# Varying an antibody Fv against a bacterial TfoX/Sxy family protein

The target was a bacterial protein of the TfoX/Sxy family, or possibly one domain of it.

Target sequence: MTEDEVLIERIRPLLEGRAGFSEKKMFGGVCFLINGNMCLGTWKGSLIVRLGKDKHEETLARPHTQPANITGRVMKGWALVEPAGLESERDLKTWVGEAATFAESLPPK

The binder was an antibody Fv, numbered here sequentially along each chain.

Starting sequences: VH: QVQLVQSGAEVKKPGASVKVSCKAFGYNITVSELHWVRQAPGQGLEWVGWILFLEDWRRYAQKFQGRVTMTRDTSISTAYMELSRLRSDDTAVYYCARESTHIGDIALDYWGQGTMVTVSS VL: DIQMTQSPSSVSASVGDRVTIACQASQSIRNYLNWYQQRPGKAPQLLIYKASSLESGVPSRFSGSGSGTDFTLTINSLQPEDFATYYCQQDYGLPLTFGGGTKLEIK

In silico complex, binder last:
């Protein structure tokens, strides 16, 4: 299994029971959605998470976390979590839970 | 049947702009990335950039930054690539291509037929 | 940017021959390597993804191997319809980059 496939299989059980759950292949990995809004995704073994613009600076202060820039520009409200920040299931579950809560707060698409 | 159909050939003068269209059939264009790749006559393939319709995200190769704009009209399942301030070395066939549905790759599984853009005085 | 170097730039071979085309990346790209066939006047077609996985509908005489920086496309028992130019492409990073191509000519 690739690094992305391993990470995808760790994430899916944490999200698939939520209302409005769906997933789509994007950027060689998977993007998980809630009510049609992008929640989080995988990128070369890293996690790209959406915690929102209000939390942007707080999120980037966390260990192993960088600005997400898959568009070539800093994506305010998004962060990239390096593999070292995802080693424990507790850390992964915290990131996924926070991202899911944010996505659930958005108007459905 | 997945199919991408592009607009016809264009002849332009240096300094002009060109807008190439790419209409998708047989799949939902809003849920996958669409890439643009060009090929100068007798030369290899060069990635221009991509657009993701769902979030209206885009990324362009550095050499095209500031001259290329990728847009979409989801109501007619069509993507566009506009290249401005054309130069003679922009003469090429421009392809749109769909990103594959395979996990673990960014391969381009379906390609449009190509649009020849010729820039000459 | 990750540069992709193909060799040879062209090759002549006979129907039935085994042909090998090489592709080298400027840095490790693990198995993030795809191969395309482009017949004259046509758009490229995906042959192989993830270095060695055969795209649906592609004849089994095509195979890919390699990882890291060195990759190989092999065509066993060359057929007349295999006259084309072949490109490797990395998808480890953006921008996506292609090799310079290998033109395969039938003797």
């Amino acid at each position: 299994m690739t690094e992305d496939e391993v990470l995808i299989e760790r994430i899916r059980p944490l999200l698939e029971g939520r209302a409005g759950f769906s997933e789509k292949k994007m950027f060689g990995g998977v993007c998980f959605l809630i009510n049609g809004n992008m929640c989080l995704g995988t990128w070369k073994g890293s996690l790209i998470v959406r915690l929102g613009k209000d939390k942007h600076e707080e999120t980037l202060a966390r260990p192993h976390t960088q600005p997400a820039n898959i568009t070539g520009r800093v994506m305010k409200g998004w962060a990239l979590v390096e593999p070292a920040g995802l080693e424990s299931e507790r850390d992964l579950k915290t990131w996924v839970g926070e991202a899911a809560t944010f996505a659930e707060s958005l108007p459905p698409k | 049947q997945v199919q991408l159909v592009q607009s016809g050939a264009e002849v332009k003068k240096p300094g002009a702009s060109v807008k190439v269209s790419c209409k998708a059939f047989g799949y939902n264009i809003t849920v996958s990335e669409l890439h643009w790749v060009r090929q100068a006559p007798g030369q290899g393939l060069e990635w221009v950039g991509w657009i993701l319709f769902l979030e209206d995200w885009r990324r362009y190769a550095q050499k095209f930054q500031g001259r290329v704009t990728m847009t979409r009209d989801t109501s007619i399942s069509t993507a566009y690539m506009e290249l401005s301030r054309l130069r003679s070395d922009d003469t090429a066939v421009y392809y749109c291509a769909r990103e594959s549905t395979h996990i673990g790759d960014i391969a381009l599984d379906y390609w449009g037929q190509g649009t020849m853009v010729t820039v000459s005085s | 940017d990750i540069q992709m170097t193909q060799s040879p730039s062209s090759v002549s071979a006979s129907v039935g021959d085994r042909v090998t085309i090489a592709c080298q990346a400027s840095q490790s790209i693990r198995n993030y390597l795809n191969w395309y066939q482009q017949r004259p006047g046509k758009a490229p077609q995906l042959l192989i993804y993830k270095a060695s996985s055969l795209e649906s509908g592609v004849p089994s005489r095509f195979s890919g191997s390699g990882s890291g920086t060195d990759f190989t496309l092999t065509i066993n028992s060359l057929q007349p319809e295999d006259f084309a130019t072949y490109y490797c492409q990395q998808d480890y990073g953006l921008p996506l980059t292609f090799g310079g191509g290998t033109k395969l000519e039938i003797k």

The site centred on the target's Phe27–Gly28 loop and a hydrophobic surface including Met26, Met38, Trp43 and Ile70. It also offered charged side chains, among them Glu3, Lys24, Lys25, Lys44 and Lys109.

Each round modified the best design so far, called the parent sequence. All structures and outcomes below were predicted computationally, and none was tested in an experiment.

## Round 1: light Arg30His

Light Arg30His was predicted to be harmless but no improvement, so the parent sequence stayed. The arginine in CDR-L1 had formed a salt bridge with target Glu3, whereas the shorter, mostly neutral histidine found no lasting partner. That suggested the bridge contributed little.

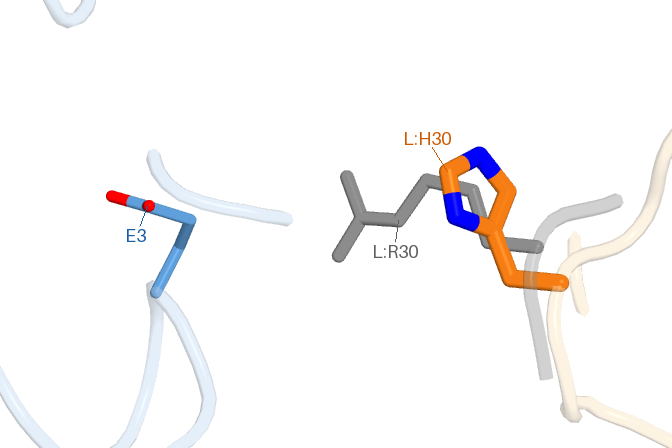
Light Arg30His is shown with the old side chain in gray, the new one in orange and target Glu3 in blue. Dashes in these pictures mark polar contacts in a single prediction; the description keeps to bonds found in a majority of the models.

## Round 2: heavy Glu55Trp / light Leu94Ser

The heavy Glu55Trp / light Leu94Ser variant was predicted to bind more weakly and was dropped. Heavy Glu55 had rested against target Met38 and paired with Lys109, while light Leu94 had contacted target Trp43. The variant could not be placed reliably, leaving its contacts unknown. Losing the charge, adding bulk or shrinking a hydrophobic side chain could each have been responsible.

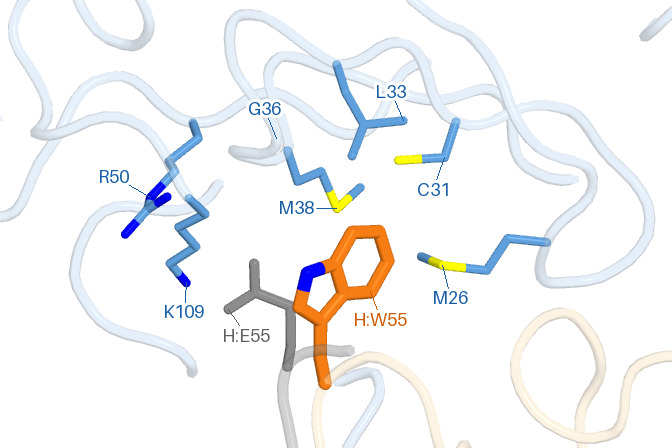
Heavy Glu55Trp is shown with target residues including Met26, Met38 and Lys109.

## Round 3: heavy Ser100Asp

Heavy Ser100Asp left predicted affinity essentially unchanged and was not kept. This CDR-H3 position retained its backbone hydrogen bond to target Lys25, and the aspartate added a salt bridge to the same lysine. Meanwhile, heavy Leu54 reached target Leu33 and heavy Glu33 lost its packing against target Phe27. The cost of stripping water from the charges may have offset their attraction.

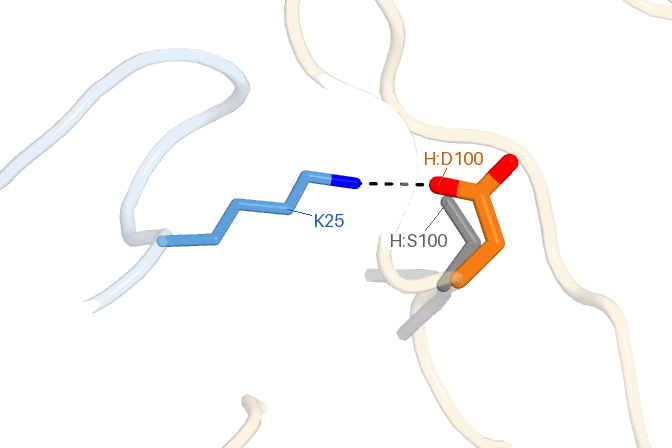
Heavy Ser100Asp is drawn with target Lys25.

## Round 4: heavy Ser100Trp / light Tyr32Trp

Heavy Ser100Trp / light Tyr32Trp brought a large predicted loss and was discarded. Previously, the serine's backbone had bonded to target Lys25 and the tyrosine had lain against target Lys44. No trustworthy arrangement emerged for the new complex. Crowding by the large indole rings was plausible, but neither change could be blamed individually.

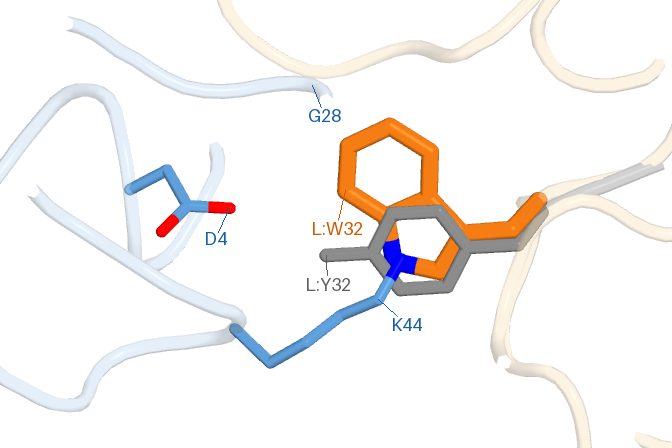
Light Tyr32Trp is overlaid on the earlier design's pose, with target Asp4, Gly28 and Lys44.

## Round 5: light Leu94Tyr

With light Leu94Tyr, the Fv was predicted to bind more tightly, and it became the parent sequence. Both side chains met target Trp43 from CDR-L3, but the flat ring probably offered the tryptophan a broader surface than branched leucine did. Heavy Trp50 also picked up a contact with target Thr71.

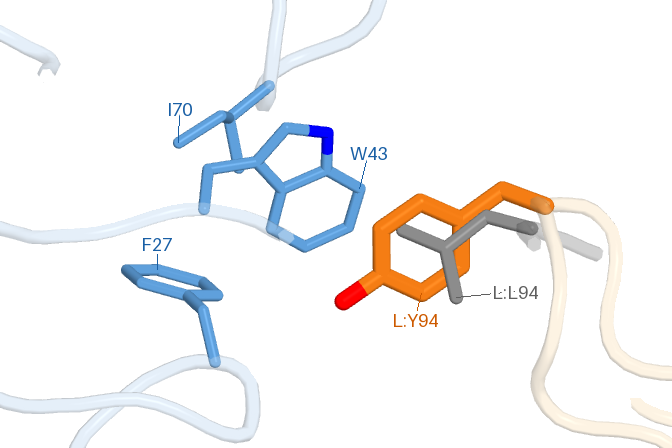
Light Leu94Tyr appears with target Phe27, Trp43 and Ile70.

## Round 6: heavy Glu55Leu

Heavy Glu55Leu was expected to reduce affinity and was rejected. Leucine preserved the contact with target Met38 but could not form the salt bridge to Lys109. Heavy Leu54 replaced heavy Glu33 against target Met26, heavy Trp50 left target Thr71, and heavy Glu99 lost a hydrogen bond to the target's Phe27 backbone. The result suggested that this CDR-H2 charge mattered, consistent with round 2.

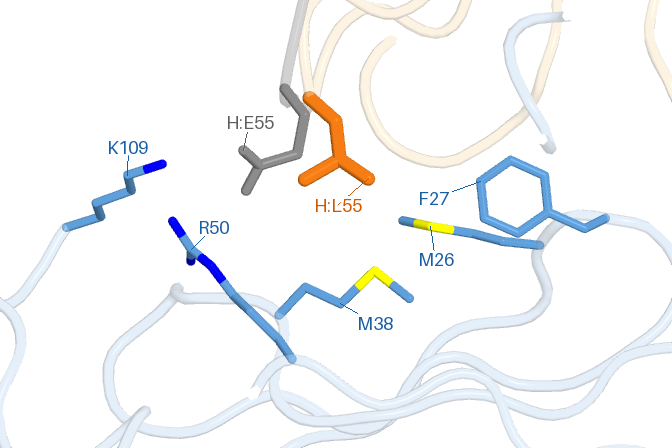
Heavy Glu55Leu is shown with target residues including Met38, Arg50 and Lys109.

## Round 7: heavy Val31Asp / heavy Asp105Ala

Heavy Val31Asp / heavy Asp105Ala was predicted to be helpful, and both changes were carried forward. In CDR-H1, aspartate turned a nonpolar contact with target Lys24 into a salt bridge. In CDR-H3, alanine gave up a backbone hydrogen bond to target Lys25 and only grazed Gly28.

Nearby, heavy Glu99 and Ser100 lost their polar links to target Lys25, while heavy Thr101 settled against that lysine and heavy Ile103 reached target Ile8 and Gly29. Heavy Trp50 lost target Ile70. Either the new charge pair or the added CDR-H3 packing could have supplied the benefit.

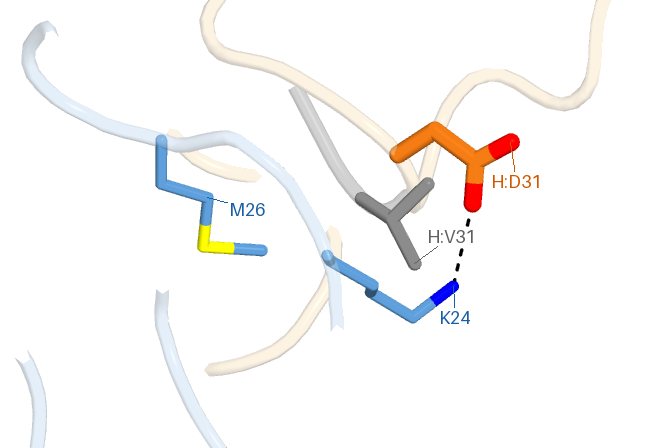
Heavy Val31Asp is drawn with target Lys24 and Met26.

## Round 8: heavy Leu54Ile

Heavy Leu54Ile was predicted to be neutral, and leucine stayed. It had touched target Met26 and Met38, whereas isoleucine leaned against Lys24. The position apparently tolerated either branching pattern in a hydrophobic side chain of this size.

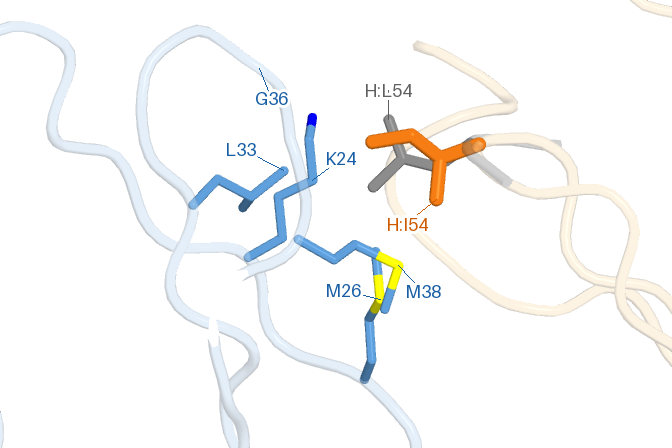
Heavy Leu54Ile appears with target residues including Lys24, Met26 and Met38.

## Round 9: heavy Trp50Phe

The heavy Trp50Phe variant was predicted to bind about as well as the parent sequence and did not replace it. The smaller ring still met target Phe27 and exchanged Thr71 for Ile70. Preserving the aromatic contact may have been enough.

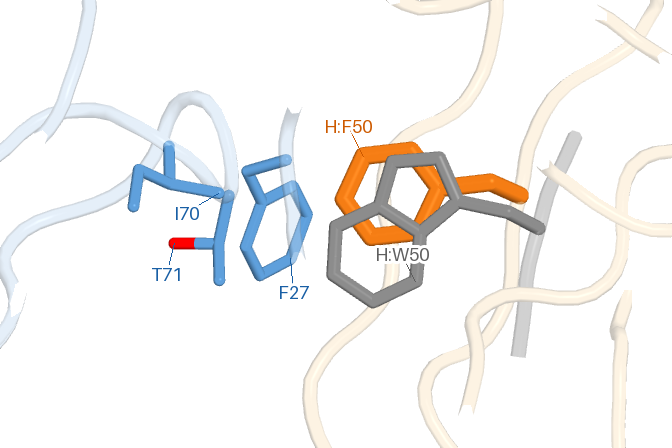
Heavy Trp50Phe is shown with target Phe27, Ile70 and Thr71.

## Round 10: heavy Ala105Met / light Tyr32Arg

Heavy Ala105Met / light Tyr32Arg gave neither a predicted gain nor a loss and was set aside. Methionine, like alanine, merely brushed target Gly28, and arginine made less contact with target Lys44 than tyrosine had. The backbone hydrogen bond to that lysine passed from light Asp91 to light Tyr92, and target Ile70 switched from heavy Trp57 to heavy Trp50. These exchanges may have roughly balanced.

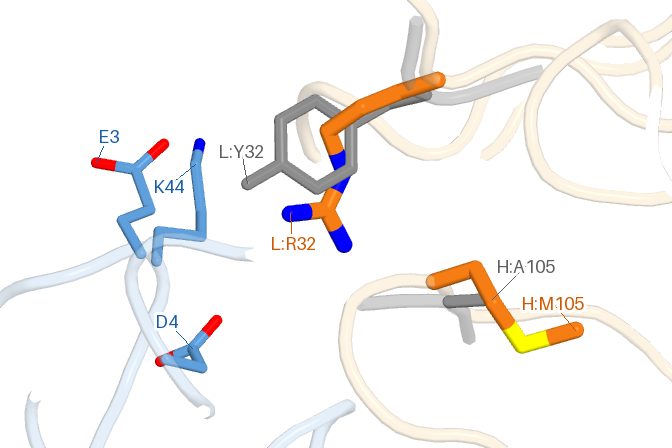
Light Tyr32Arg / heavy Ala105Met is drawn with target Glu3, Asp4 and Lys44.

## Round 11: heavy Leu52Ser / light Tyr94Glu

Heavy Leu52Ser / light Tyr94Glu was expected to reduce affinity sharply and was rejected. Leucine had covered target Met26 and Phe27, but serine scarcely reached Phe27. Glutamate lost the tyrosine's contact with target Trp43, and heavy Ile106 also came away from that tryptophan. New salt bridges, from light Lys50 to target Glu5 and light Asp91 to target Lys44, did not compensate. Lost hydrophobic packing was the likely cause, though each change's share was unresolved.

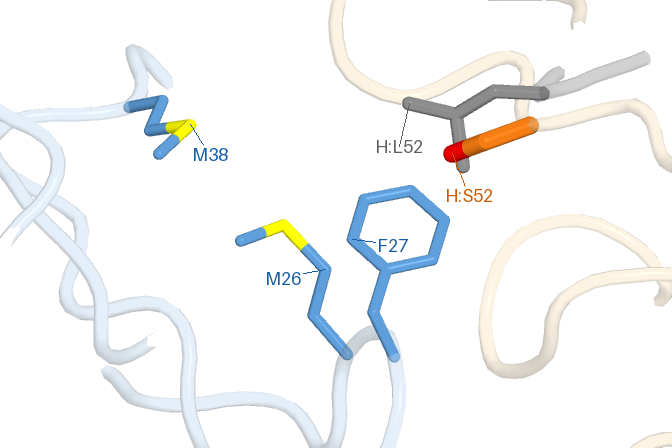
Heavy Leu52Ser appears with target Met26, Phe27 and Met38.

## Round 12: heavy Leu52Lys

The heavy Leu52Lys variant was predicted to bind worse, so leucine remained. Lysine still lay against target Met26 and Phe27, but brought a positive charge close to target Lys24. The salt bridges from heavy Asp31 to target Lys24 and heavy Glu55 to target Lys109 disappeared, although heavy Glu99 and Ser100 regained their links to target Lys25. Repulsion probably unsettled a patch better served by an uncharged, hydrophobic residue.

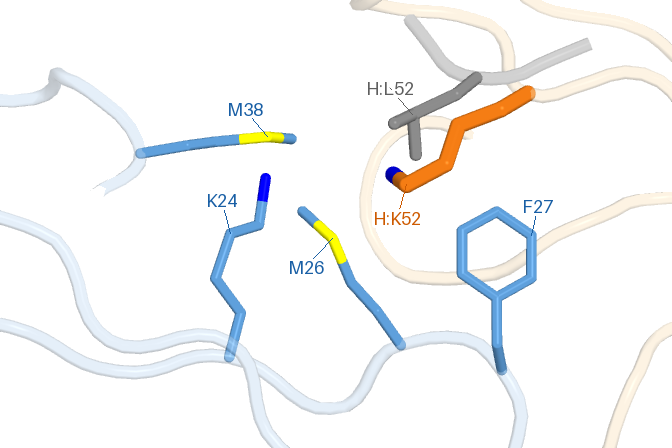
Heavy Leu52Lys is shown with target Lys24, Met26, Phe27 and Met38.

## Round 13: heavy Glu33Pro

Heavy Glu33Pro produced a large predicted gain and entered the parent sequence. Glutamate had contacted target Met26 and Phe27 and hydrogen-bonded to the Phe27 backbone, while proline kept only the packing against Phe27. The contacts alone did not explain the gain. Proline may have stiffened CDR-H1 or avoided the cost of burying a carboxylate beside hydrophobic residues.

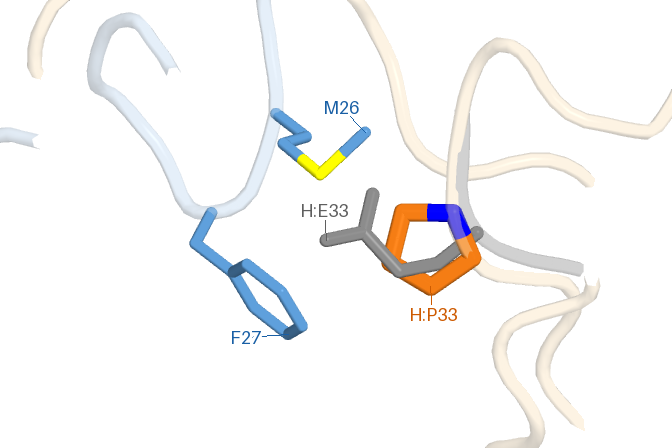
Heavy Glu33Pro is drawn with target Met26 and Phe27.

## Round 14: light Tyr94Phe

Light Tyr94Phe was predicted to be harmless, without an advantage that would displace tyrosine. Phenylalanine held on to target Trp43 and also met Phe27, while heavy Pro33 and Glu99 gained packing against target Met26 and Phe27, respectively. The hydroxyl thus seemed dispensable, pointing to the ring as the useful feature.

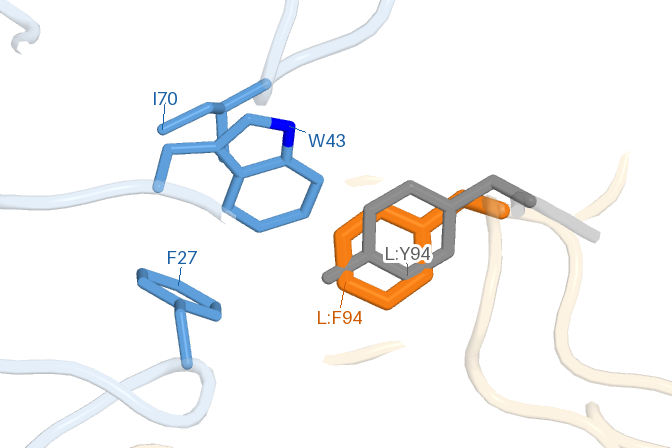
Light Tyr94Phe appears with target Phe27, Trp43 and Ile70.

## Round 15: heavy Thr101Glu

Heavy Thr101Glu made no appreciable difference to predicted binding and was not adopted. Both residues rested against target Lys25, and glutamate formed no salt bridge despite its complementary charge. As in round 3, adding an acid near this lysine brought no evident benefit.

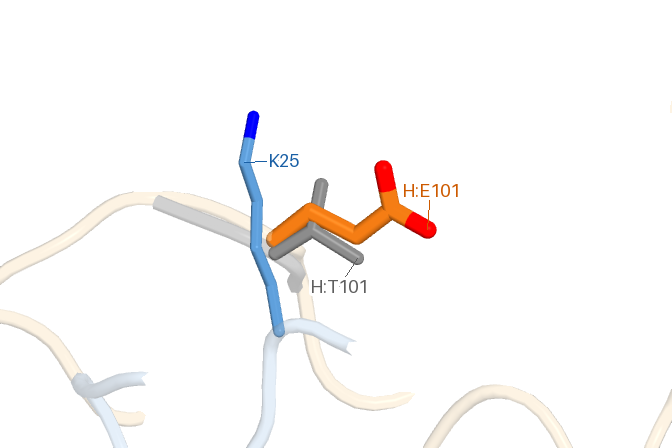
Heavy Thr101Glu is shown with target Lys25.

## Round 16: heavy Arg59Ser / light Lys50Ser

Heavy Arg59Ser / light Lys50Ser was predicted to be harmful and was dropped. Arginine had hydrogen-bonded to the backbone of target Asn69 and Ile70 and stretched along Ile70, Thr71 and Gly72. Serine reached only Thr71. Light Lys50 had just a glancing contact with target Thr2 to lose, so the arginine was the likelier source of the loss, although it was not changed alone.

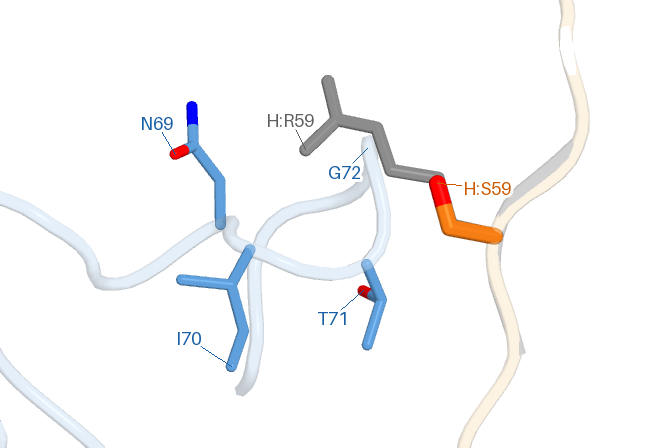
Heavy Arg59Ser is drawn with target Asn69, Ile70, Thr71 and Gly72.

## The resulting design

The best design was the parent sequence established in round 13, carrying heavy Val31Asp/Glu33Pro/Asp105Ala and light Leu94Tyr. It was predicted to bind far more tightly than the starting Fv, with a confidently modelled interface.

Final sequences: VH: QVQLVQSGAEVKKPGASVKVSCKAFGYNITDSPLHWVRQAPGQGLEWVGWILFLEDWRRYAQKFQGRVTMTRDTSISTAYMELSRLRSDDTAVYYCARESTHIGAIALDYWGQGTMVTVSS VL: DIQMTQSPSSVSASVGDRVTIACQASQSIRNYLNWYQQRPGKAPQLLIYKASSLESGVPSRFSGSGSGTDFTLTINSLQPEDFATYYCQQDYGYPLTFGGGTKLEIK

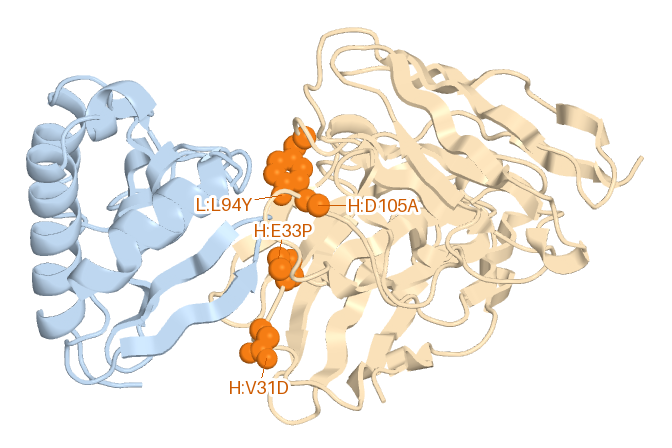
The whole final complex is shown with the target in pale blue, the binder in pale orange and side chains differing from the start as orange spheres.

## What this target wanted from a binder

The predictions favored a hydrophobic surround for target Phe27: proline at heavy 33, leucine at heavy 52 and either tryptophan or phenylalanine at heavy 50. Target Trp43 was best matched by tyrosine or phenylalanine at light 94. Heavy Trp57, Ile103 and Ile106 supplied further packing, and heavy Gly104 bonded to the target's Gly28 backbone, but these were never varied.

Among polar residues, the predictions favored glutamate at heavy 55 facing target Lys109. Evidence from paired changes also supported arginine at heavy 59 along the target's Asn69–Gly72 loop, and aspartate at heavy 31 facing target Lys24, together with alanine at heavy 105.

The modelled results argued against a positive charge at heavy 52, polar replacements at heavy 52 and light 94 together, and paired tryptophans at heavy 100 and light 32. Extra acids near target Lys25 offered no predicted gain, and new salt bridges did not make up for lost hydrophobic packing.